# What a minibinder needs to hold an acyl carrier protein

The target is the acyl carrier protein of *Burkholderia ubonensis*.

Target sequence: MNPEMKFDHAATEAAVIAMLSELLGIPAAQINGEHRLLEDLALDSLEIIELAMELEDRWNVVIGRPQLEAIVTVRDVAMLLERPDK

Starting binder sequence: SESAKEIIAYANEFKNTLIELLNSKESNKEKFRRFMAVFPEEELKRLSIETLKELIKVLEELEEENPGSRFIEYILFILETILEKKERREKRQ

Predicted complex (target, then binder):
């Protein structure tokens, strides 16, 4: 991946959906970017932290307090991965 | 019912566990897993609002001494989320 180019937003979101599908045991087709992690996908706070640690491992990003507060929807996660330190 | 002495004893055990893990050379992920083994999420969910607030206070003090610790930030996120949910339930009643 060329770090000088912006990520394809759709490709990043699809990768996040695939990871959530594996984590939750739900078909990827049932997950979309507008879904809220807590309210729609029913993740609890432990599962959010497990997701955060997996994102750090796979995308080599830092998920601290500001990032945890910003990731409300699946699309929010993809947006964070597109600009990891902003 | 839960007394002030019981809350303080629980908070001290919580703090001692956190300090031990903060001083270890383990990764953030391993520290978190060891923490959750001692304080499982289902136990934390059963705590009173008063106890949860005391634990958050302990974490905030440790955060001042360990700025940027993702280990502390992750536990804060869990406890604050549990507390918010409990406080919302009390408001509806």
């Amino acid at each position: 991946m060329n770090p000088e180019m912006k990520f394809d937003h759709a490709a990043t979101e699809a990768a996040v959906i695939a990871m959530l599908s594996e984590l939750l045991g739900i078909p990827a087709a049932q997950i979309n970017g507008e879904h809220r992690l807590l309210e729609d996908l029913a993740l609890d706070s432990l599962e959010i932290i497990e997701l955060a640690m997996e994102l750090e491992d796979r995308w080599n990003v830092v998920i601290g307090r500001p990032q945890l507060e910003a990731i409300v929807t699946v699309r929010d996660v993809a947006m964070l991965l597109e600009r990891p330190d902003k | 019912s839960e007394s002030a002495k019981e809350i303080i004893a629980y908070a001290n055990e919580f703090k001692n566990t956190l300090i031990e893990l903060l001083n270890s050379k383990e990764s953030n992920k391993e520290k978190f897993r060891r923490f959750m083994a001692v304080f499982p999420e289902e136990e934390l969910k059963r705590l009173s609002i008063e106890t949860l607030k005391e634990l958050i206070k302990v974490l905030e003090e440790l955060e001042e001494e360990n700025p940027g610790s993702r280990f502390i930030e992750y536990i804060l996120f869990i406890l604050e989320t549990i507390l918010e949910k409990k406080e919302r339930r009390e408001k509806r009643q």

The structures here are computed models, and whether each edit helps or hurts binding was also judged by computation, not by experiment.

## 1. K45A and Y74Q

What happens when two binder residues are trimmed at once? K45->A shortens a helix 3 lysine that only brushes the target's D44. Y74->Q replaces a helix 5 tyrosine that packs against the target's I49, M53 and L68 and hydrogen-bonds to E56 and to the backbone of I63.

Predicted affinity falls, and the starting design remains the best design so far. Q74 still rests on I49, but its other contacts are gone, and neighbouring R70 loses its packing on E56 and V62. Losing an aromatic ring that also forms hydrogen bonds probably matters more than losing K45's marginal contact, though the pair was not separated.

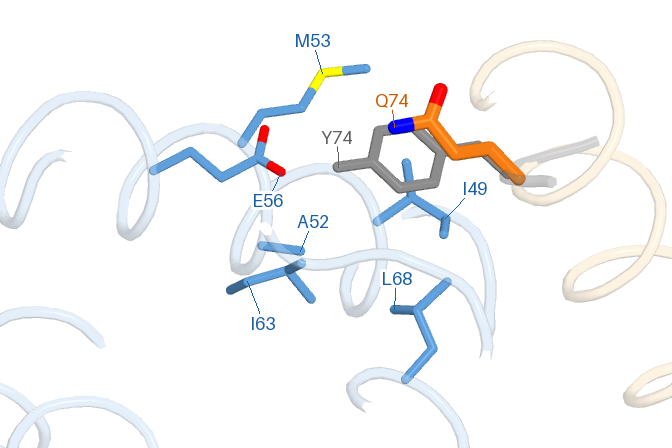
Close-up of Y74->Q, with the old side chain in gray, the new one in orange and the target's I49, A52, M53, E56, I63 and L68 in blue. Only one of the repeated predictions is pictured each time, with dashes for its possible hydrogen bonds; the text follows the consensus of the predictions, so the two can differ.

## 2. R70V and F77A

Can helix 5 do with smaller side chains at two places? In the best design so far, R70 packs on the target's E56, V62 and G64 and forms a salt bridge with E56. F77 fills a patch made by S45, I48, I49 and L68. The mutant carries R70->V and F77->A.

The modelled interface deteriorates badly, so neither edit is kept. The model no longer settles on a believable placement for the binder, which leaves no new contacts to interpret. Valine cannot pair with E56, and alanine offers little surface to the patch; either loss could contribute.

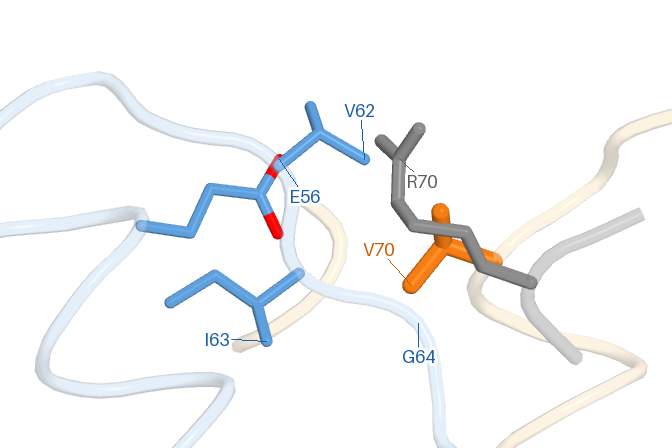
Close-up of R70->V, with the target's E56, V62, I63 and G64.

## 3. F77L

Does F77 need to be aromatic, or is any large hydrophobic side chain enough? F77->L is tested alone, at the same helix 5 position facing the target's S45, I48, I49 and L68.

This single edit is predicted to diminish binding severely, and F77 stays. Again the model gives no trustworthy pose. Leucine is just as water-averse but lacks the flat ring, so the patch seems to want phenylalanine's size and shape, not just its greasiness.

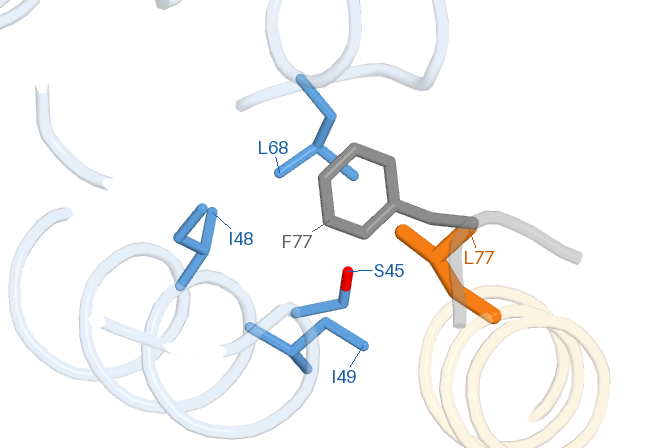
Close-up of F77->L, with the target's S45, I48, I49 and L68.

## 4. F77I

And what of a side chain that branches close to the helix? F77->I puts isoleucine where phenylalanine touched S45, I48, I49 and L68 on the target.

Predicted affinity falls, though less drastically than with leucine, and F77 is retained. This time there is a pose, but a rearranged one. I77 packs on the target's R65 and L68, R33 pairs with E50, and K29 loses both its packing on M53 and its salt bridge with D57. The likeliest reading is that isoleucine, also lacking a ring, does not fill the original patch.

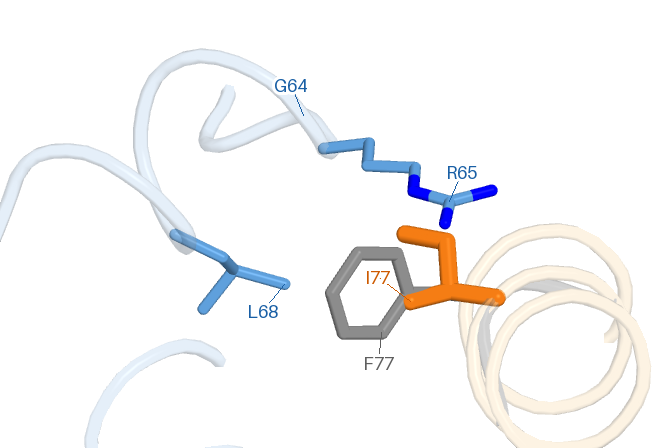
Close-up of F77->I, with the old binder laid onto the new pose and the target's G64, R65 and L68.

## 5. E41I

Would a hydrophobic residue suit the start of helix 3 better than an acid? E41 sits close to the target's D44, negative charge facing negative charge. E41->I removes that charge.

Predicted binding is essentially unchanged, so the best design so far keeps E41. I41 packs on the target's L46 and the clash of charges is gone, yet no net gain follows. The contacts do not show what offsets it.

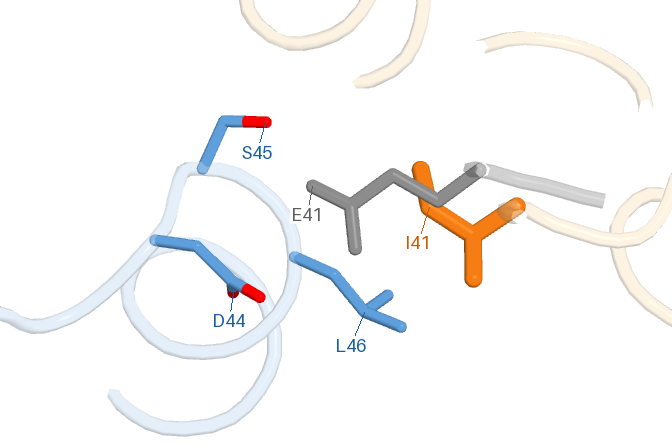
Close-up of E41->I, with the target's D44, S45 and L46.

## 6. I78E

How does the middle of the helix 5 contact surface take a charge? I78 packs on the target's S45, L46 and I49, and I78->E swaps it for an acid.

The modelled interface deteriorates sharply, and I78 stays. E78 only grazes the three residues that isoleucine packed against. A charged side chain is probably a poor match for a spot lined by L46 and I49.

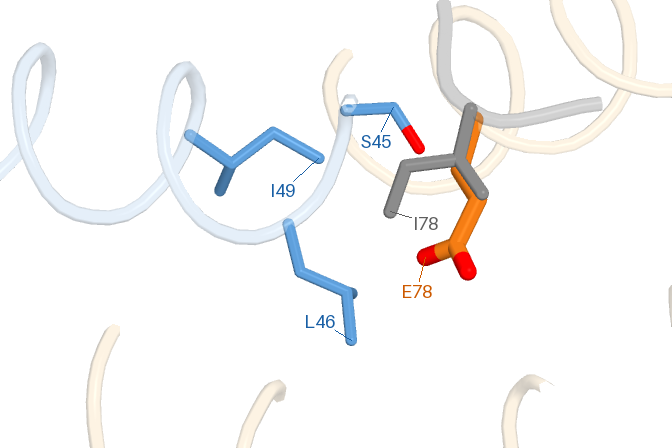
Close-up of I78->E, with the target's S45, L46 and I49.

## 7. T81S

Does one methyl group matter further along helix 5? T81 packs on the target's S45; T81->S keeps the hydroxyl and drops the methyl.

Predicted affinity rises, and S81 is carried forward into the best design so far. The contact with S45 actually thins to a light touch, so the listed contacts do not explain the gain. A smaller side chain may simply sit more comfortably here, but that is a guess.

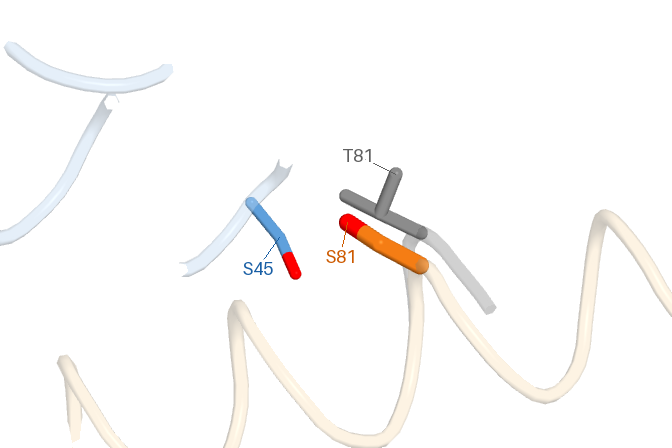
Close-up of T81->S, with the target's S45.

## 8. R33Y and E41Q

What if two charged residues become polar but neutral? R33, on helix 2, makes no lasting contact with the target. E41, on helix 3, packs on L46 while sitting near the like-charged D44. The mutant combines R33->Y with E41->Q.

The pair is predicted to boost binding, and both edits join S81 in the best design so far. Y33 hydrogen-bonds to the target's E50 and packs on M53. Q41 keeps its hold on L46 and gains hydrogen bonds to D44 and S45, while M36 loses its packing on L46. Removing the negative charge beside D44 plausibly helps, but the two edits' shares cannot be told apart.

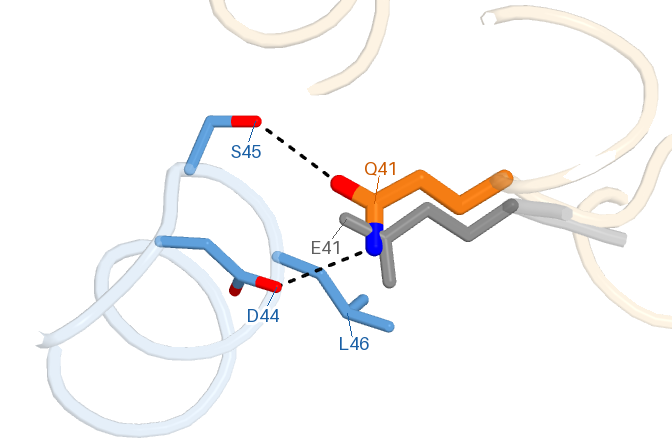
Close-up of E41->Q, with the target's D44, S45 and L46.

## 9. E73D and L76F

Can helix 5 get more from the target's R65? E73 hydrogen-bonds to the backbone of R65, and L76 just reaches the same residue. E73->D shortens the acid; L76->F adds a ring.

Predicted affinity falls, and both edits are dropped. This happens despite added local contact: D73 keeps its hydrogen bond and packs on G64 and R65, and F76 packs on R65. Elsewhere, Y74 loses its hydrogen bond to the backbone of I63, and the binder's E80 comes near the target's E69, acid against acid. Those side effects may outweigh the gains.

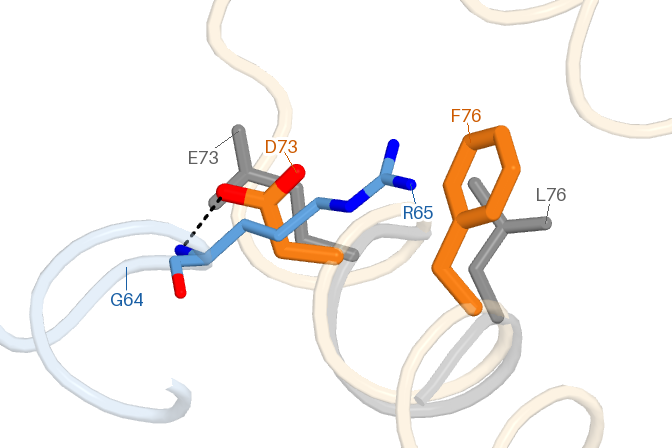
Close-up of E73->D and L76->F, with the target's G64 and R65.

## 10. Y74W and I78H

Will a larger ring at 74 and a polar one at 78 serve as well? Y74 holds I49, M53, L68, E56 and the backbone of I63, while I78 packs on S45, L46 and I49. The edits are Y74->W and I78->H.

The predicted interface is about as good as before, so neither is adopted. W74 keeps the bond to I63's backbone and packs on I49, M53 and E56, but gives up L68 and the hydrogen bond to E56. H78 still packs on L46 and I49 and hydrogen-bonds to S45. Both replacements keep much of the original contact, which may be why little changes.

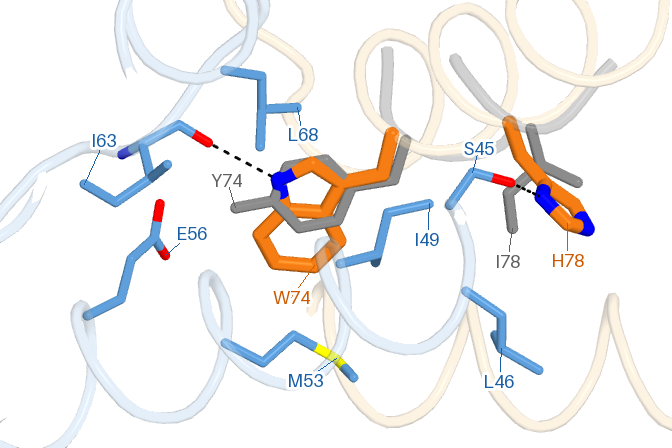
Close-up of Y74->W and I78->H, with the target's S45, L46, I49, M53, E56, I63 and L68.

## 11. Y74W and E80S

Does Y74->W behave differently beside another partner? Here it is joined by E80->S, which removes a helix 5 acid that forms a salt bridge with the target's R65.

Predicted affinity holds level, and the best design so far is unaltered. W74 makes the same contacts as in the previous mutant. S80 touches nothing steadily, but E73 now packs on G64 and L76 on R65, which may make up for the lost salt bridge.

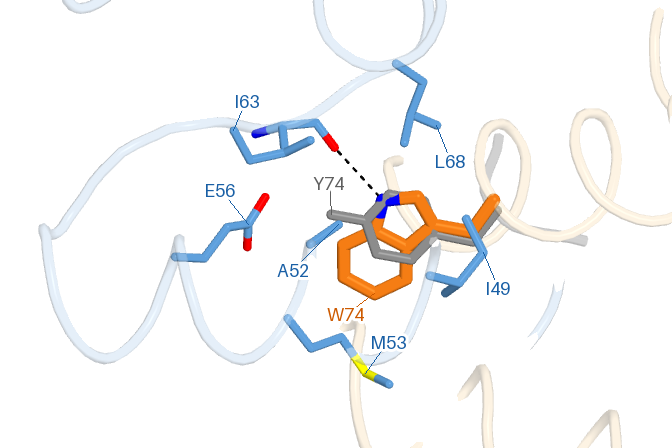
Close-up of Y74->W, with the target's I49, A52, M53, E56, I63 and L68.

## 12. K29G and E80Q

How much do two salt bridges at opposite sides of the interface contribute? K29, on helix 2, packs on the target's M53 and pairs with E54 and D57; E80 pairs with R65. K29->G deletes a whole side chain, and E80->Q removes only a charge.

The modelled interface deteriorates, and both original residues stay. G29 barely meets M53, and Q80 has no steady partner. Glycine loses packing and charge together and also tends to loosen helices, so it is the likelier culprit, but the pair does not prove it.

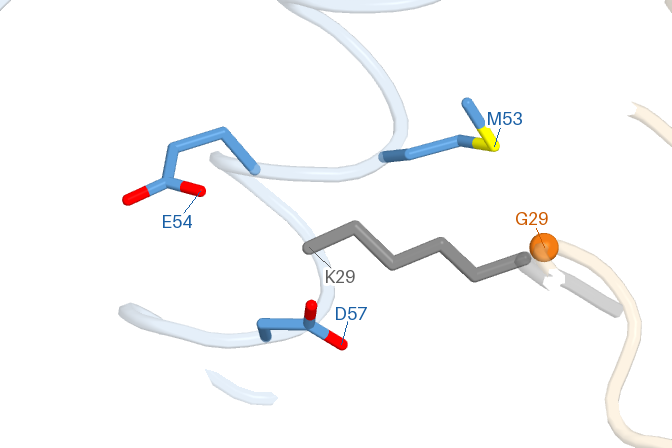
Close-up of K29->G, with the target's M53, E54 and D57.

## 13. N28Y and K29E

Can helix 2 tolerate a reversed charge if its neighbour grows? N28 only skims the target's M53 and E56, while K29 packs on M53 and pairs with E54 and D57. The edits are N28->Y and K29->E.

Predicted binding stays where it was, so neither edit is taken up. E29 still packs on M53 but now sits near the like-charged D57. Y28 packs on M53 and hydrogen-bonds to E56, which may compensate for the lost salt bridges.

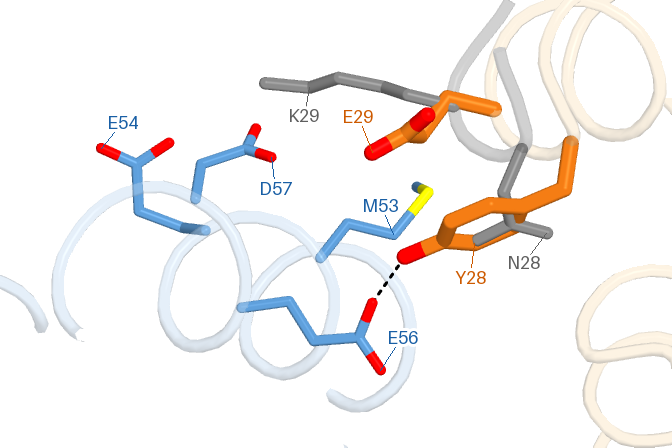
Close-up of N28->Y and K29->E, with the target's M53, E54, E56 and D57.

## 14. M36L and L76F

Does L76->F fare differently with another companion? It is paired with M36->L on helix 2, where methionine lightly touches the target's L46. L76 itself just reaches R65.

The pair is predicted to diminish binding severely, and both edits are discarded. L36 touches L46 as lightly as methionine did. F76 packs on R65, but Y74 loses L68 and the backbone of I63, and E80 again nears the target's E69. The disturbance around Y74 fits the decline, though it hardly accounts for its size.

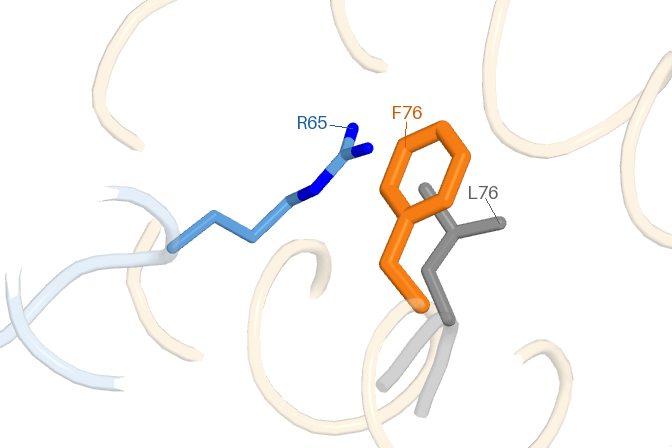
Close-up of L76->F, with the target's R65.

## 15. R70H

Is arginine needed at 70, or will another nitrogen-bearing side chain do? In the best design so far, R70 packs on the target's E56 and V62 and forms a salt bridge with E56. R70->H is made alone.

Predicted affinity falls, and R70 remains. H70 keeps V62 and a hydrogen bond to E56, but the salt bridge is gone, and Q41 loses its bond to D44. Histidine is shorter and usually mostly uncharged, so it probably answers E56 less well.

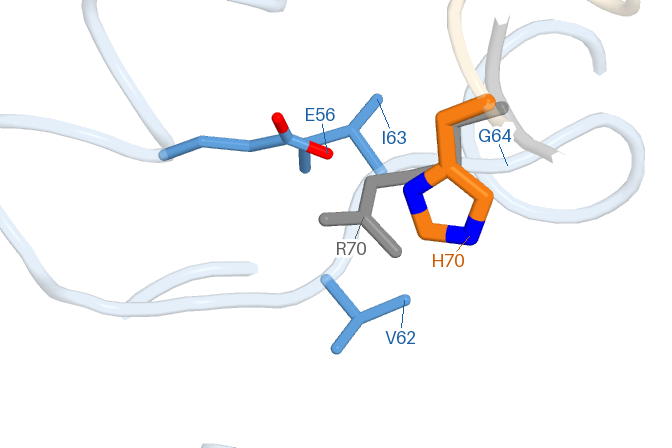
Close-up of R70->H, with the target's E56, V62, I63 and G64.

## 16. R70A and I78M

What if R70 is cut back while I78 becomes longer and more flexible? R70 holds E56 and V62; I78 packs on S45, L46 and I49. The edits are R70->A and I78->M.

The modelled interface deteriorates heavily, and neither edit survives. A70 merely grazes I63, M78 only lightly touches S45 and I49, and Q41 loses its bonds to D44 and S45. Losing arginine's charge and reach is a likely contributor; methionine's share is unclear.

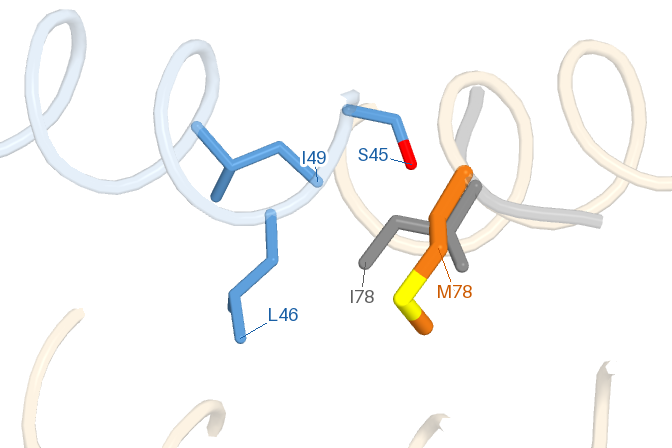
Close-up of I78->M, with the target's S45, L46 and I49.

The best design overall is therefore the starting binder with R33->Y, E41->Q and T81->S.

Final binder sequence: SESAKEIIAYANEFKNTLIELLNSKESNKEKFYRFMAVFPQEELKRLSIETLKELIKVLEELEEENPGSRFIEYILFILESILEKKERREKRQ

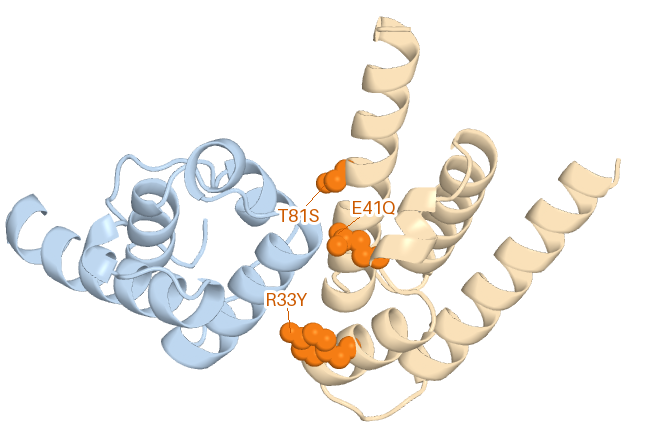
The whole final complex, with the target in pale blue, the binder in pale orange and the side chains that differ from the start as orange spheres.

## What this target wants from a binder

The predictions favor a helix 5 that presents a hydrophobic face flanked by well-placed charges. Position 77 is the most exacting: phenylalanine suits the patch of S45, I48, I49 and L68, and neither leucine nor isoleucine replaces it. Position 78 favors isoleucine against L46 and I49, and an acid there should be avoided. Histidine passed only alongside Y74->W, and methionine was tried only with the loss of R70.

Position 74 wants a large aromatic that can also hydrogen-bond. Tyrosine and tryptophan look similar, while glutamine fared worse in a pair. Position 70 favors arginine, facing E56: histidine alone was worse, and the valine and alanine mutants, each with a second edit, were much worse.

On helix 2, position 29 seems to need a side chain that covers M53. Lysine adds salt bridges with E54 and D57, glutamate was tolerated beside Y28, and glycine is best avoided. Tyrosine at 33 and glutamine at 41 are favored as a pair, reaching E50, M53, D44, S45 and L46. At 81, serine is preferred to threonine for reasons the contacts do not reveal.

Two cautions remain. Phenylalanine at 76 appeared in two losing pairs, so extra contact with R65 is no guarantee of a better interface. The salt bridge from E80 to R65 is less certain: losing it was tolerated in one pair but not in another.